Q: What is the target, and where does the binder sit on it?

A: It is a DNA-binding transcriptional regulator of the CsgD family, from Rhizobiaceae, possibly just one domain. The binder, a nanobody, is modelled against a mostly helical surface beside a loop.

Q: Here is the target sequence: MSPTDSQFRHRRNSAAPDLSAIELRCLALAAEGRTPGQIVLETDLPLPRVAEALSGAMEKLEARNITGAVSRAALLKLI

And here is the starting nanobody: QVQLQESGGGLVQPGGSLRLSCAASGTFARLYSVGWYRQAPGKERELVASITISGRTKYAESVEGRFTISRDNVKNTLYLQMNSLKPEDTAMYYCRDDIFGSWGQGTQVTVSS

In silico complex, binder last:
Amino acid sequence: MSPTDSQFRHRRNSAAPDLSAIELRCLALAAEGRTPGQIVLETDLPLPRVAEALSGAMEKLEARNITGAVSRAALLKLI
Amino acid sequence: QVQLQESGGGLVQPGGSLRLSCAASGTFARLYSVGWYRQAPGKERELVASITISGRTKYAESVEGRFTISRDNVKNTLYLQMNSLKPEDTAMYYCRDDIFGSWGQGTQVTVSS
Repeated sequence: MSPTDSQFRHRRNSAAPDLSAIELRCLALAAEGRTPGQIVLETDLPLPRVAEALSGAMEKLEARNITGAVSRAALLKLI
Repeated sequence: QVQLQESGGGLVQPGGSLRLSCAASGTFARLYSVGWYRQAPGKERELVASITISGRTKYAESVEGRFTISRDNVKNTLYLQMNSLKPEDTAMYYCRDDIFGSWGQGTQVTVSS
């Protein structure tokens, strides 16, 4: 018998944000105090891609700014 | 960086309409997550309306049904259509970019008979 933690976790996380790998990477760097320009330098992503990723993460986390998105993501253990 | 410039404010009678514009310029003349805020004399700045990168909108309860936020991604311009204006809507109105934390200089809206 193998109970499905993923089924329970999936149902429990139905309203939880599902950030992409690039969103998580950019947000993690922002949590370490990197500006969007510094994230560009560390990731080699174009600045519009970094801004788009941070904006998408903010929207999924229902945050009004990067700091709020970082806090919410840390509370949810996404970073 | 992005620079923001508001326009379209003015003096209007109660029940009137105004349309505010916020033009983005500079190295990143693109809109991401942006919003309109207002500040009346002696009060704190408050969110009026916001629009996310995917286009989802939110409104303060006091303006819902009367104000409409929108944007033109070709012109990189954020708009606020304000209808059925009331004296309590009198304030300096600002636009803000949530990624870079940039504010415009503001445009005054005065609703008075």

How do they meet?

A: All structures and binding effects here are computed predictions, not laboratory measurements. Numbering is sequential, with no antibody scheme. In the nanobody's first binding loop, CDR1, Phe28 and Tyr32 cover target Leu47, Pro48, Ala51 and Glu52. In CDR2, Thr52 and Ser54 hydrogen-bond to target Glu59. In CDR3, Ile99 and Phe100 lie around target Ala51.

Q: Which direction does binding move with the first swap, Ile99Val?

A: Upward, by prediction, so Val99 is carried forward. One carbon smaller, this CDR3 residue keeps target Ala51, Ser55 and Met58 but gives up Leu54. Binder Gln1 now touches target Leu47, and binder Arg96 hydrogen-bonds to the backbone of target Arg64. The shorter side chain may let the loop settle more comfortably.

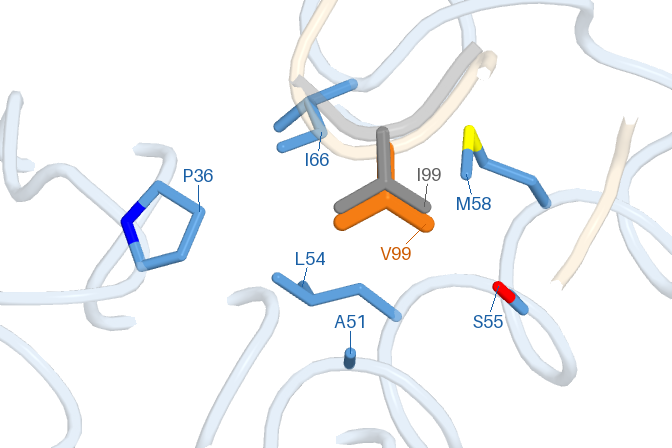
Ile99Val, with the old side chain gray, the new one orange and target residues, including Ala51, Leu54, Ser55 and Met58, blue. Only one of the repeated predictions is pictured each time, with dashes for its possible hydrogen bonds; the text counts only contacts that most of the models share.

Q: Would Ser33Val/Phe100Ser improve on the best design so far?

A: No, it is a large predicted setback, with no reliable placement on the target. Ser33 in CDR1 only grazes target Ser55, while Phe100 rests against target Pro36, Leu47 and Ala51. Taking an aromatic ring off that nonpolar patch is plausibly costly, but this step cannot separate the two swaps.

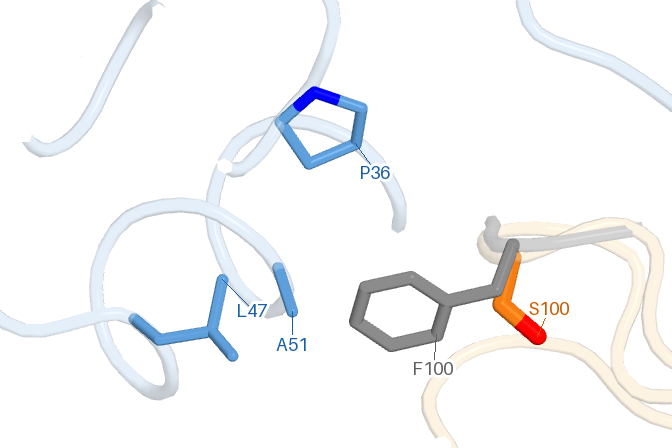
Phe100Ser, overlaid on the earlier pose, with target Pro36, Leu47 and Ala51.

Q: If the binder carried Arg30Ile, would binding get stronger?

A: No, it is expected to weaken sharply. Arg30 in CDR1 forms a salt bridge with target Glu52. Isoleucine has no charge to offer that acid, which may be why the variant finds no convincing pose.

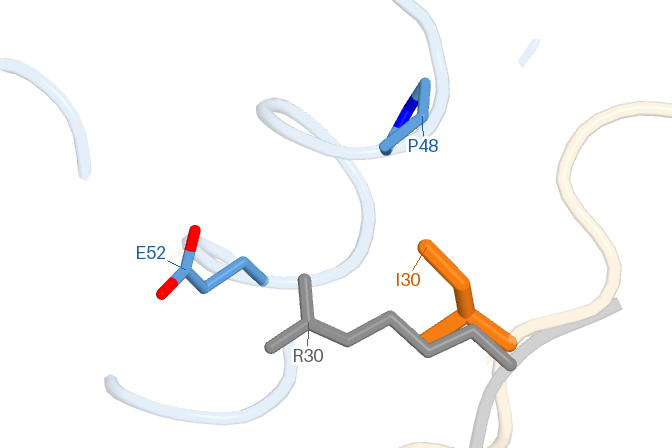
Arg30Ile beside target Pro48 and Glu52.

Q: Which way does binding go with Asp98Leu?

A: Downward, in the prediction. Asp98 in CDR3 lies against target Met58 and Arg64, and with leucine the binding arrangement becomes uncertain. Leucine could suit the methionine, but an acid is probably the better neighbour for the positive arginine.

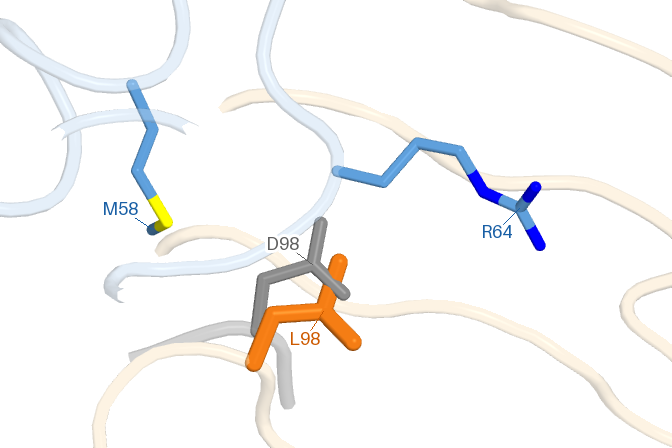
Asp98Leu beside target Met58 and Arg64.

Q: Would switching to Ser54Thr/Val99Ser be an improvement?

A: No, predicted binding is far worse, and the complex is poorly defined. Binder Ser54 holds target Glu59 through backbone and side-chain hydrogen bonds, and Val99 meets target Ala51, Ser55 and Met58. Threonine's extra methyl might crowd the first site, while serine removes nonpolar surface from the second. Either could be responsible.

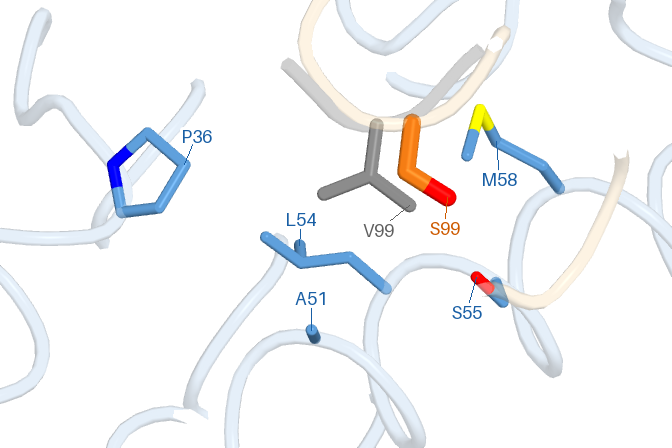
Val99Ser, overlaid on the earlier pose, near target Ala51, Ser55 and Met58.

Q: Would Ser54Met strengthen binding?

A: No, modelled binding weakens greatly, leaving no dependable pose. Methionine is long and lacks the hydroxyl that binder Ser54 offers target Glu59. Since this swap comes alone, it suggests that a small hydrogen-bond donor suits this part of CDR2.

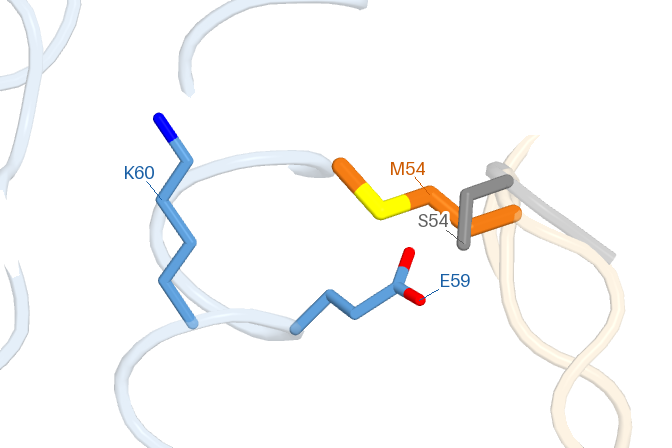
Ser54Met beside target Glu59 and Lys60.

Q: Where does Phe28Ile/Val99Gln take binding?

A: Far downward, by prediction, and the binder cannot be placed with confidence. Its Phe28 ring covers target Leu47 and Pro48, where isoleucine offers less surface. Glutamine puts a longer, polar group where Val99 meets target Ala51, Ser55 and Met58. Both could spoil nonpolar packing, in unknown shares.

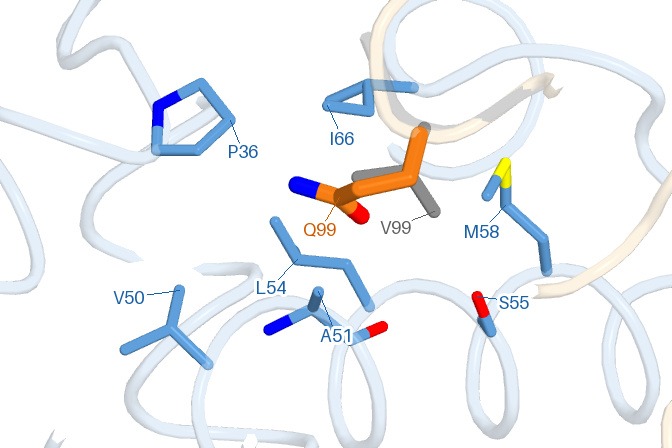
Val99Gln, overlaid on the earlier pose, near target Ala51, Leu54, Ser55 and Met58.

Q: Would Ser33Arg improve on the best design so far?

A: No, it is a major computed setback, with no trustworthy pose. Binder Ser33 only brushes target Ser55, but little contact need not mean spare room. A long, charged arginine may not fit there.

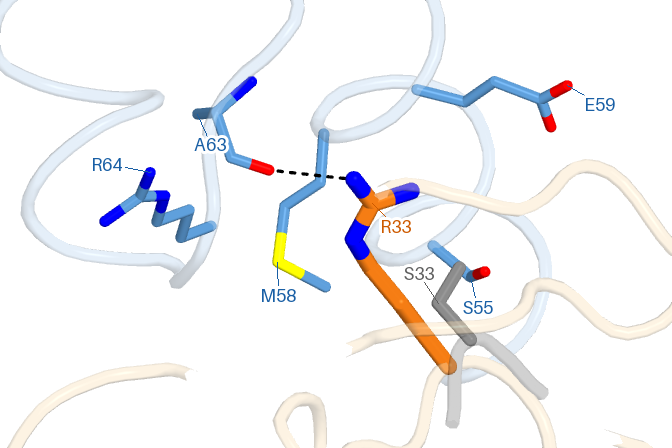
Ser33Arg with target Ser55, Met58, Glu59 and Arg64.

Q: With Tyr32His, would the binder hold more tightly?

A: No, its predicted hold is much weaker and its position unclear. Tyr32 in CDR1 lies against target Ala51 and Glu52. Histidine's smaller, more polar ring probably covers that stretch of helix less well.

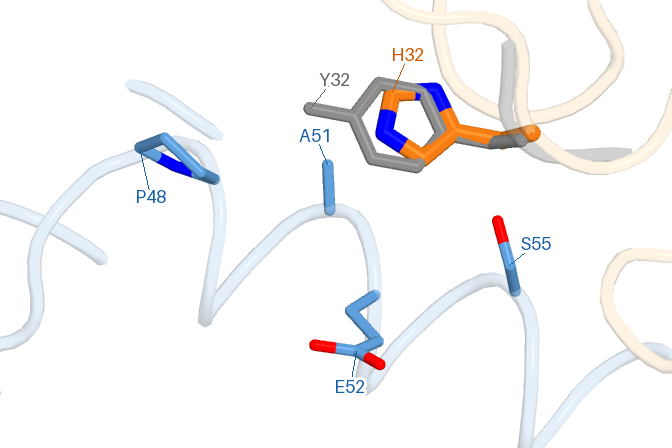
Tyr32His with target Pro48, Ala51, Glu52 and Ser55.

Q: Which direction does binding move with Lys58Leu/Phe100Met?

A: Steeply downward in the model, with no settled pose. Lys58 in CDR2 has no steady target contact beforehand, whereas Phe100 covers target Pro36, Leu47 and Ala51. Flexible methionine may be a poor substitute for a flat ring, though losing the lysine's charge could also matter.

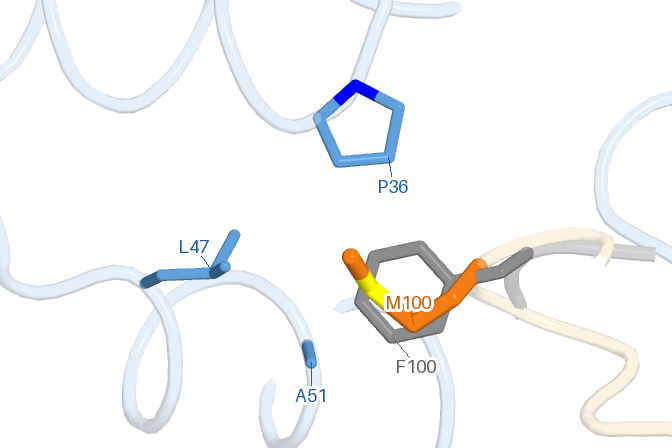
Phe100Met beside target Pro36, Leu47 and Ala51.

Q: Would adopting Thr52Ile give a better binder?

A: No, the prediction is a large setback. Binder Thr52 both touches and hydrogen-bonds to target Glu59, and the isoleucine variant has no reliable fit. Its bulkier, branched hydrocarbon may sit badly beside the acid, so the lost hydrogen bond need not be the cause. The best design so far still carries only Ile99Val.

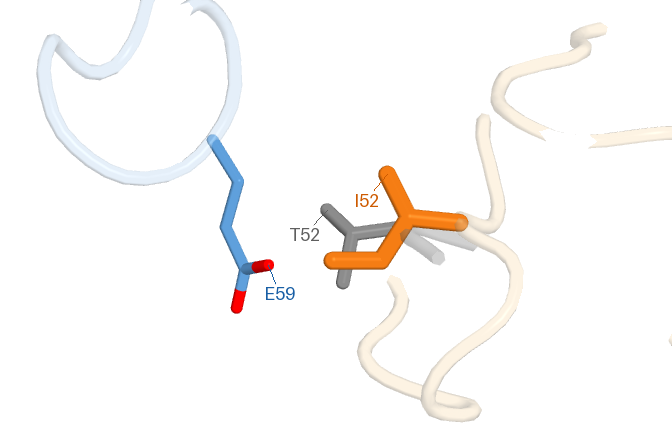
Thr52Ile beside target Glu59.

Q: If the binder carried Val34Ala, would binding get stronger?

A: Yes, much stronger by prediction, and Ala34 joins Val99. Neither side chain at this CDR1 position steadily touches the target. Binder Phe28 gains target Ala51, while Gln1 loses target Leu47 and Val99 loses target Ser55 and Met58. These contacts do not explain the gain; a smaller residue may let the loops shift from within.

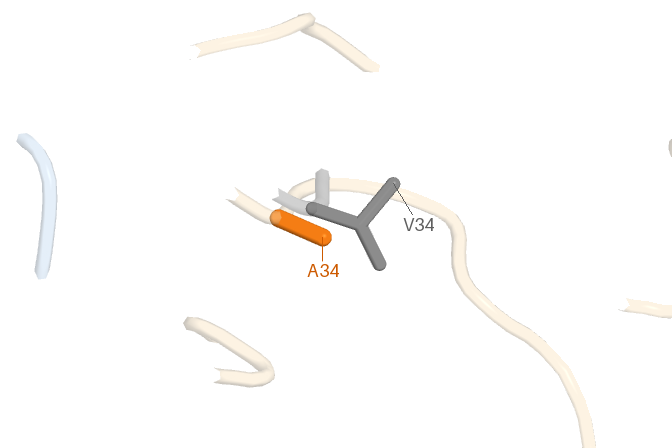
Val34Ala, with no target residue close enough to be drawn.

Q: Which way does Ile53Gln/Val99Thr move binding?

A: Far downward, as computed. In CDR2, Gln53 keeps isoleucine's contacts with target Glu52 and Ser55, and adds hydrogen bonds to target Glu59 and the backbone of Gly56. Thr99 trades target Ala51 for Met58 and a hydrogen bond to Ser55. Binder Tyr32 and Phe100 gain contacts too, but Arg96 and Asp98 both let go of target Arg64, and Asp98 also loses target Met58. The new bonds may not repay those losses or the cost of taking polar groups out of water.

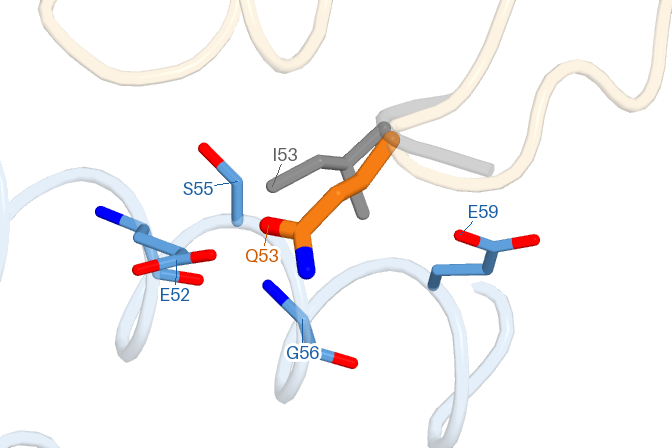
Ile53Gln with target Glu52, Ser55, Gly56 and Glu59.

Q: Would Tyr32Phe/Thr52Tyr improve on the best design so far?

A: Yes, it is a predicted improvement, and both swaps are kept. Binder Phe32 stays against target Ala51 and Glu52, without the hydrogen bond that Tyr32 makes to Glu52 at this stage. Tyr52 likewise rests on target Glu59 without threonine's hydrogen bond, and binder Arg56 gains a salt bridge to target Glu62. Ring packing and the new charge pair may outweigh the lost bonds, but neither swap can be credited alone.

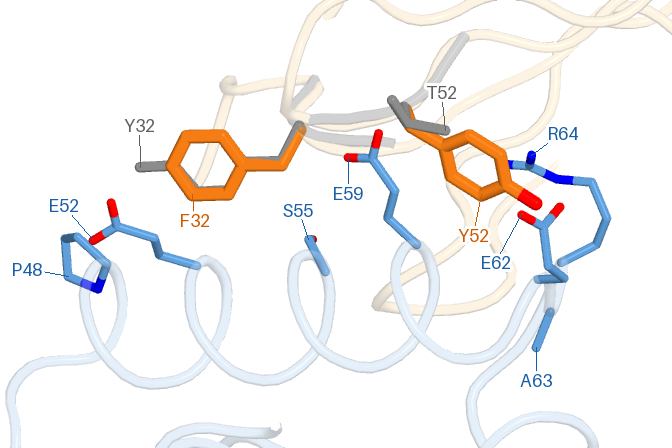
Tyr32Phe/Thr52Tyr with target residues including Glu52, Ser55, Glu59 and Glu62.

Q: Would binding get stronger with Tyr52Thr/Asp98Leu?

A: No, it is expected to weaken greatly, and no clear pose emerges. This step takes the binder's ring off target Glu59 and its acid away from target Met58 and Arg64. Asp98Leu is unfavorable alone in an earlier design, so it probably contributes; the cost of restoring threonine is unresolved.

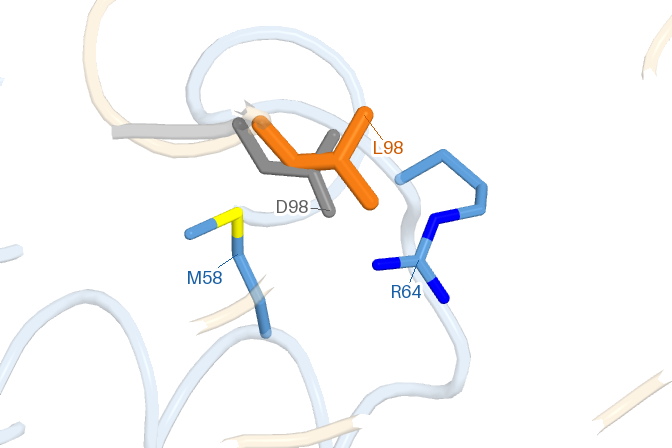
Asp98Leu, overlaid on the earlier pose, with target Met58 and Arg64.

Q: Where does binding go with Arg96Pro?

A: Sharply downward, by prediction. Arg96 in CDR3 hydrogen-bonds to the backbone of target Arg64. Proline makes no steady target contact, and binder Asp98 loses that arginine as well. Besides lacking a donor, rigid proline may distort the base of CDR3.

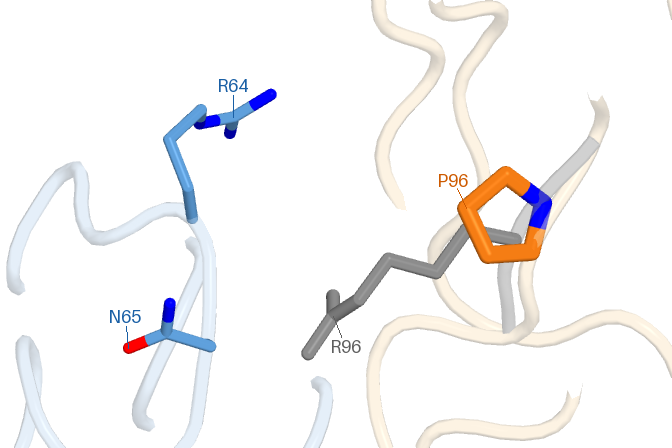
Arg96Pro beside target Arg64 and Asn65.

Q: Would moving to Ser33His be an improvement?

A: No, it is a predicted setback. Binder Ser33 only skims target Ser55 and Met58, while histidine presses on both and hydrogen-bonds to the backbone of target Ala63. Those added contacts do not explain the decline, although, as with arginine, extra bulk may be unwelcome.

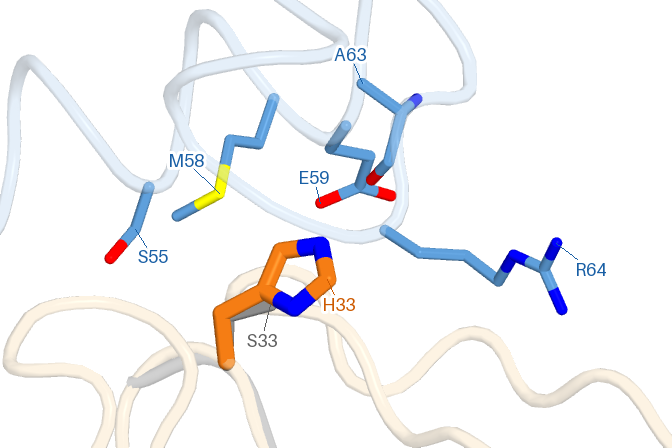
Ser33His with target Ser55, Met58 and Ala63.

Q: Which design comes out best overall?

A: The one carrying Tyr32Phe/Val34Ala/Thr52Tyr/Ile99Val, which has a confidently modelled interface and is predicted to bind far better than the start. Its sequence is: QVQLQESGGGLVQPGGSLRLSCAASGTFARLFSAGWYRQAPGKERELVASIYISGRTKYAESVEGRFTISRDNVKNTLYLQMNSLKPEDTAMYYCRDDVFGSWGQGTQVTVSS

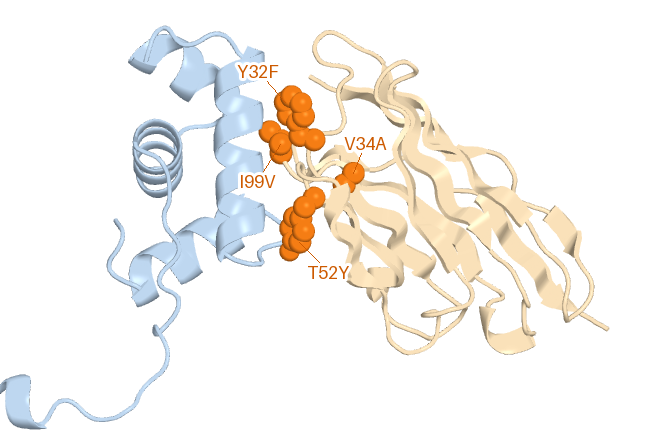
The whole final complex, with the target pale blue, the binder pale orange and side chains that differ from the start as orange spheres.

Q: What does this target want from a binder?

A: The predictions favor nonpolar cover around target Pro36, Leu47, Pro48 and Ala51, supplied by aromatic rings at binder positions 28, 32 and 100 and a compact valine at 99. Binder Ile53 extends that cover to target Glu52 and Ser55.

Around target Glu59, they favor a small donor, binder Ser54, and a ring, Tyr52, whose gain appears only together with Phe32. Positive charges complement the target's acids: in the final model, binder Arg56 pairs with target Glu59 and Glu62, and binder Lys58 with Glu62. Binder Arg30 is also worth keeping. At target Arg64, binder Arg96 bonds to the backbone, while Asp98 and the binder's own framework Leu47 sit alongside.

The predictions also favor small residues at binder positions 33 and 34. They argue against bulk at 33, histidine at 32, proline at 96, and trading the polar groups at 30, 52, 54 or 98 for greasy, non-aromatic chains. Nor do they reward extra hydrogen bonds that come with losing the hold on the target's loop.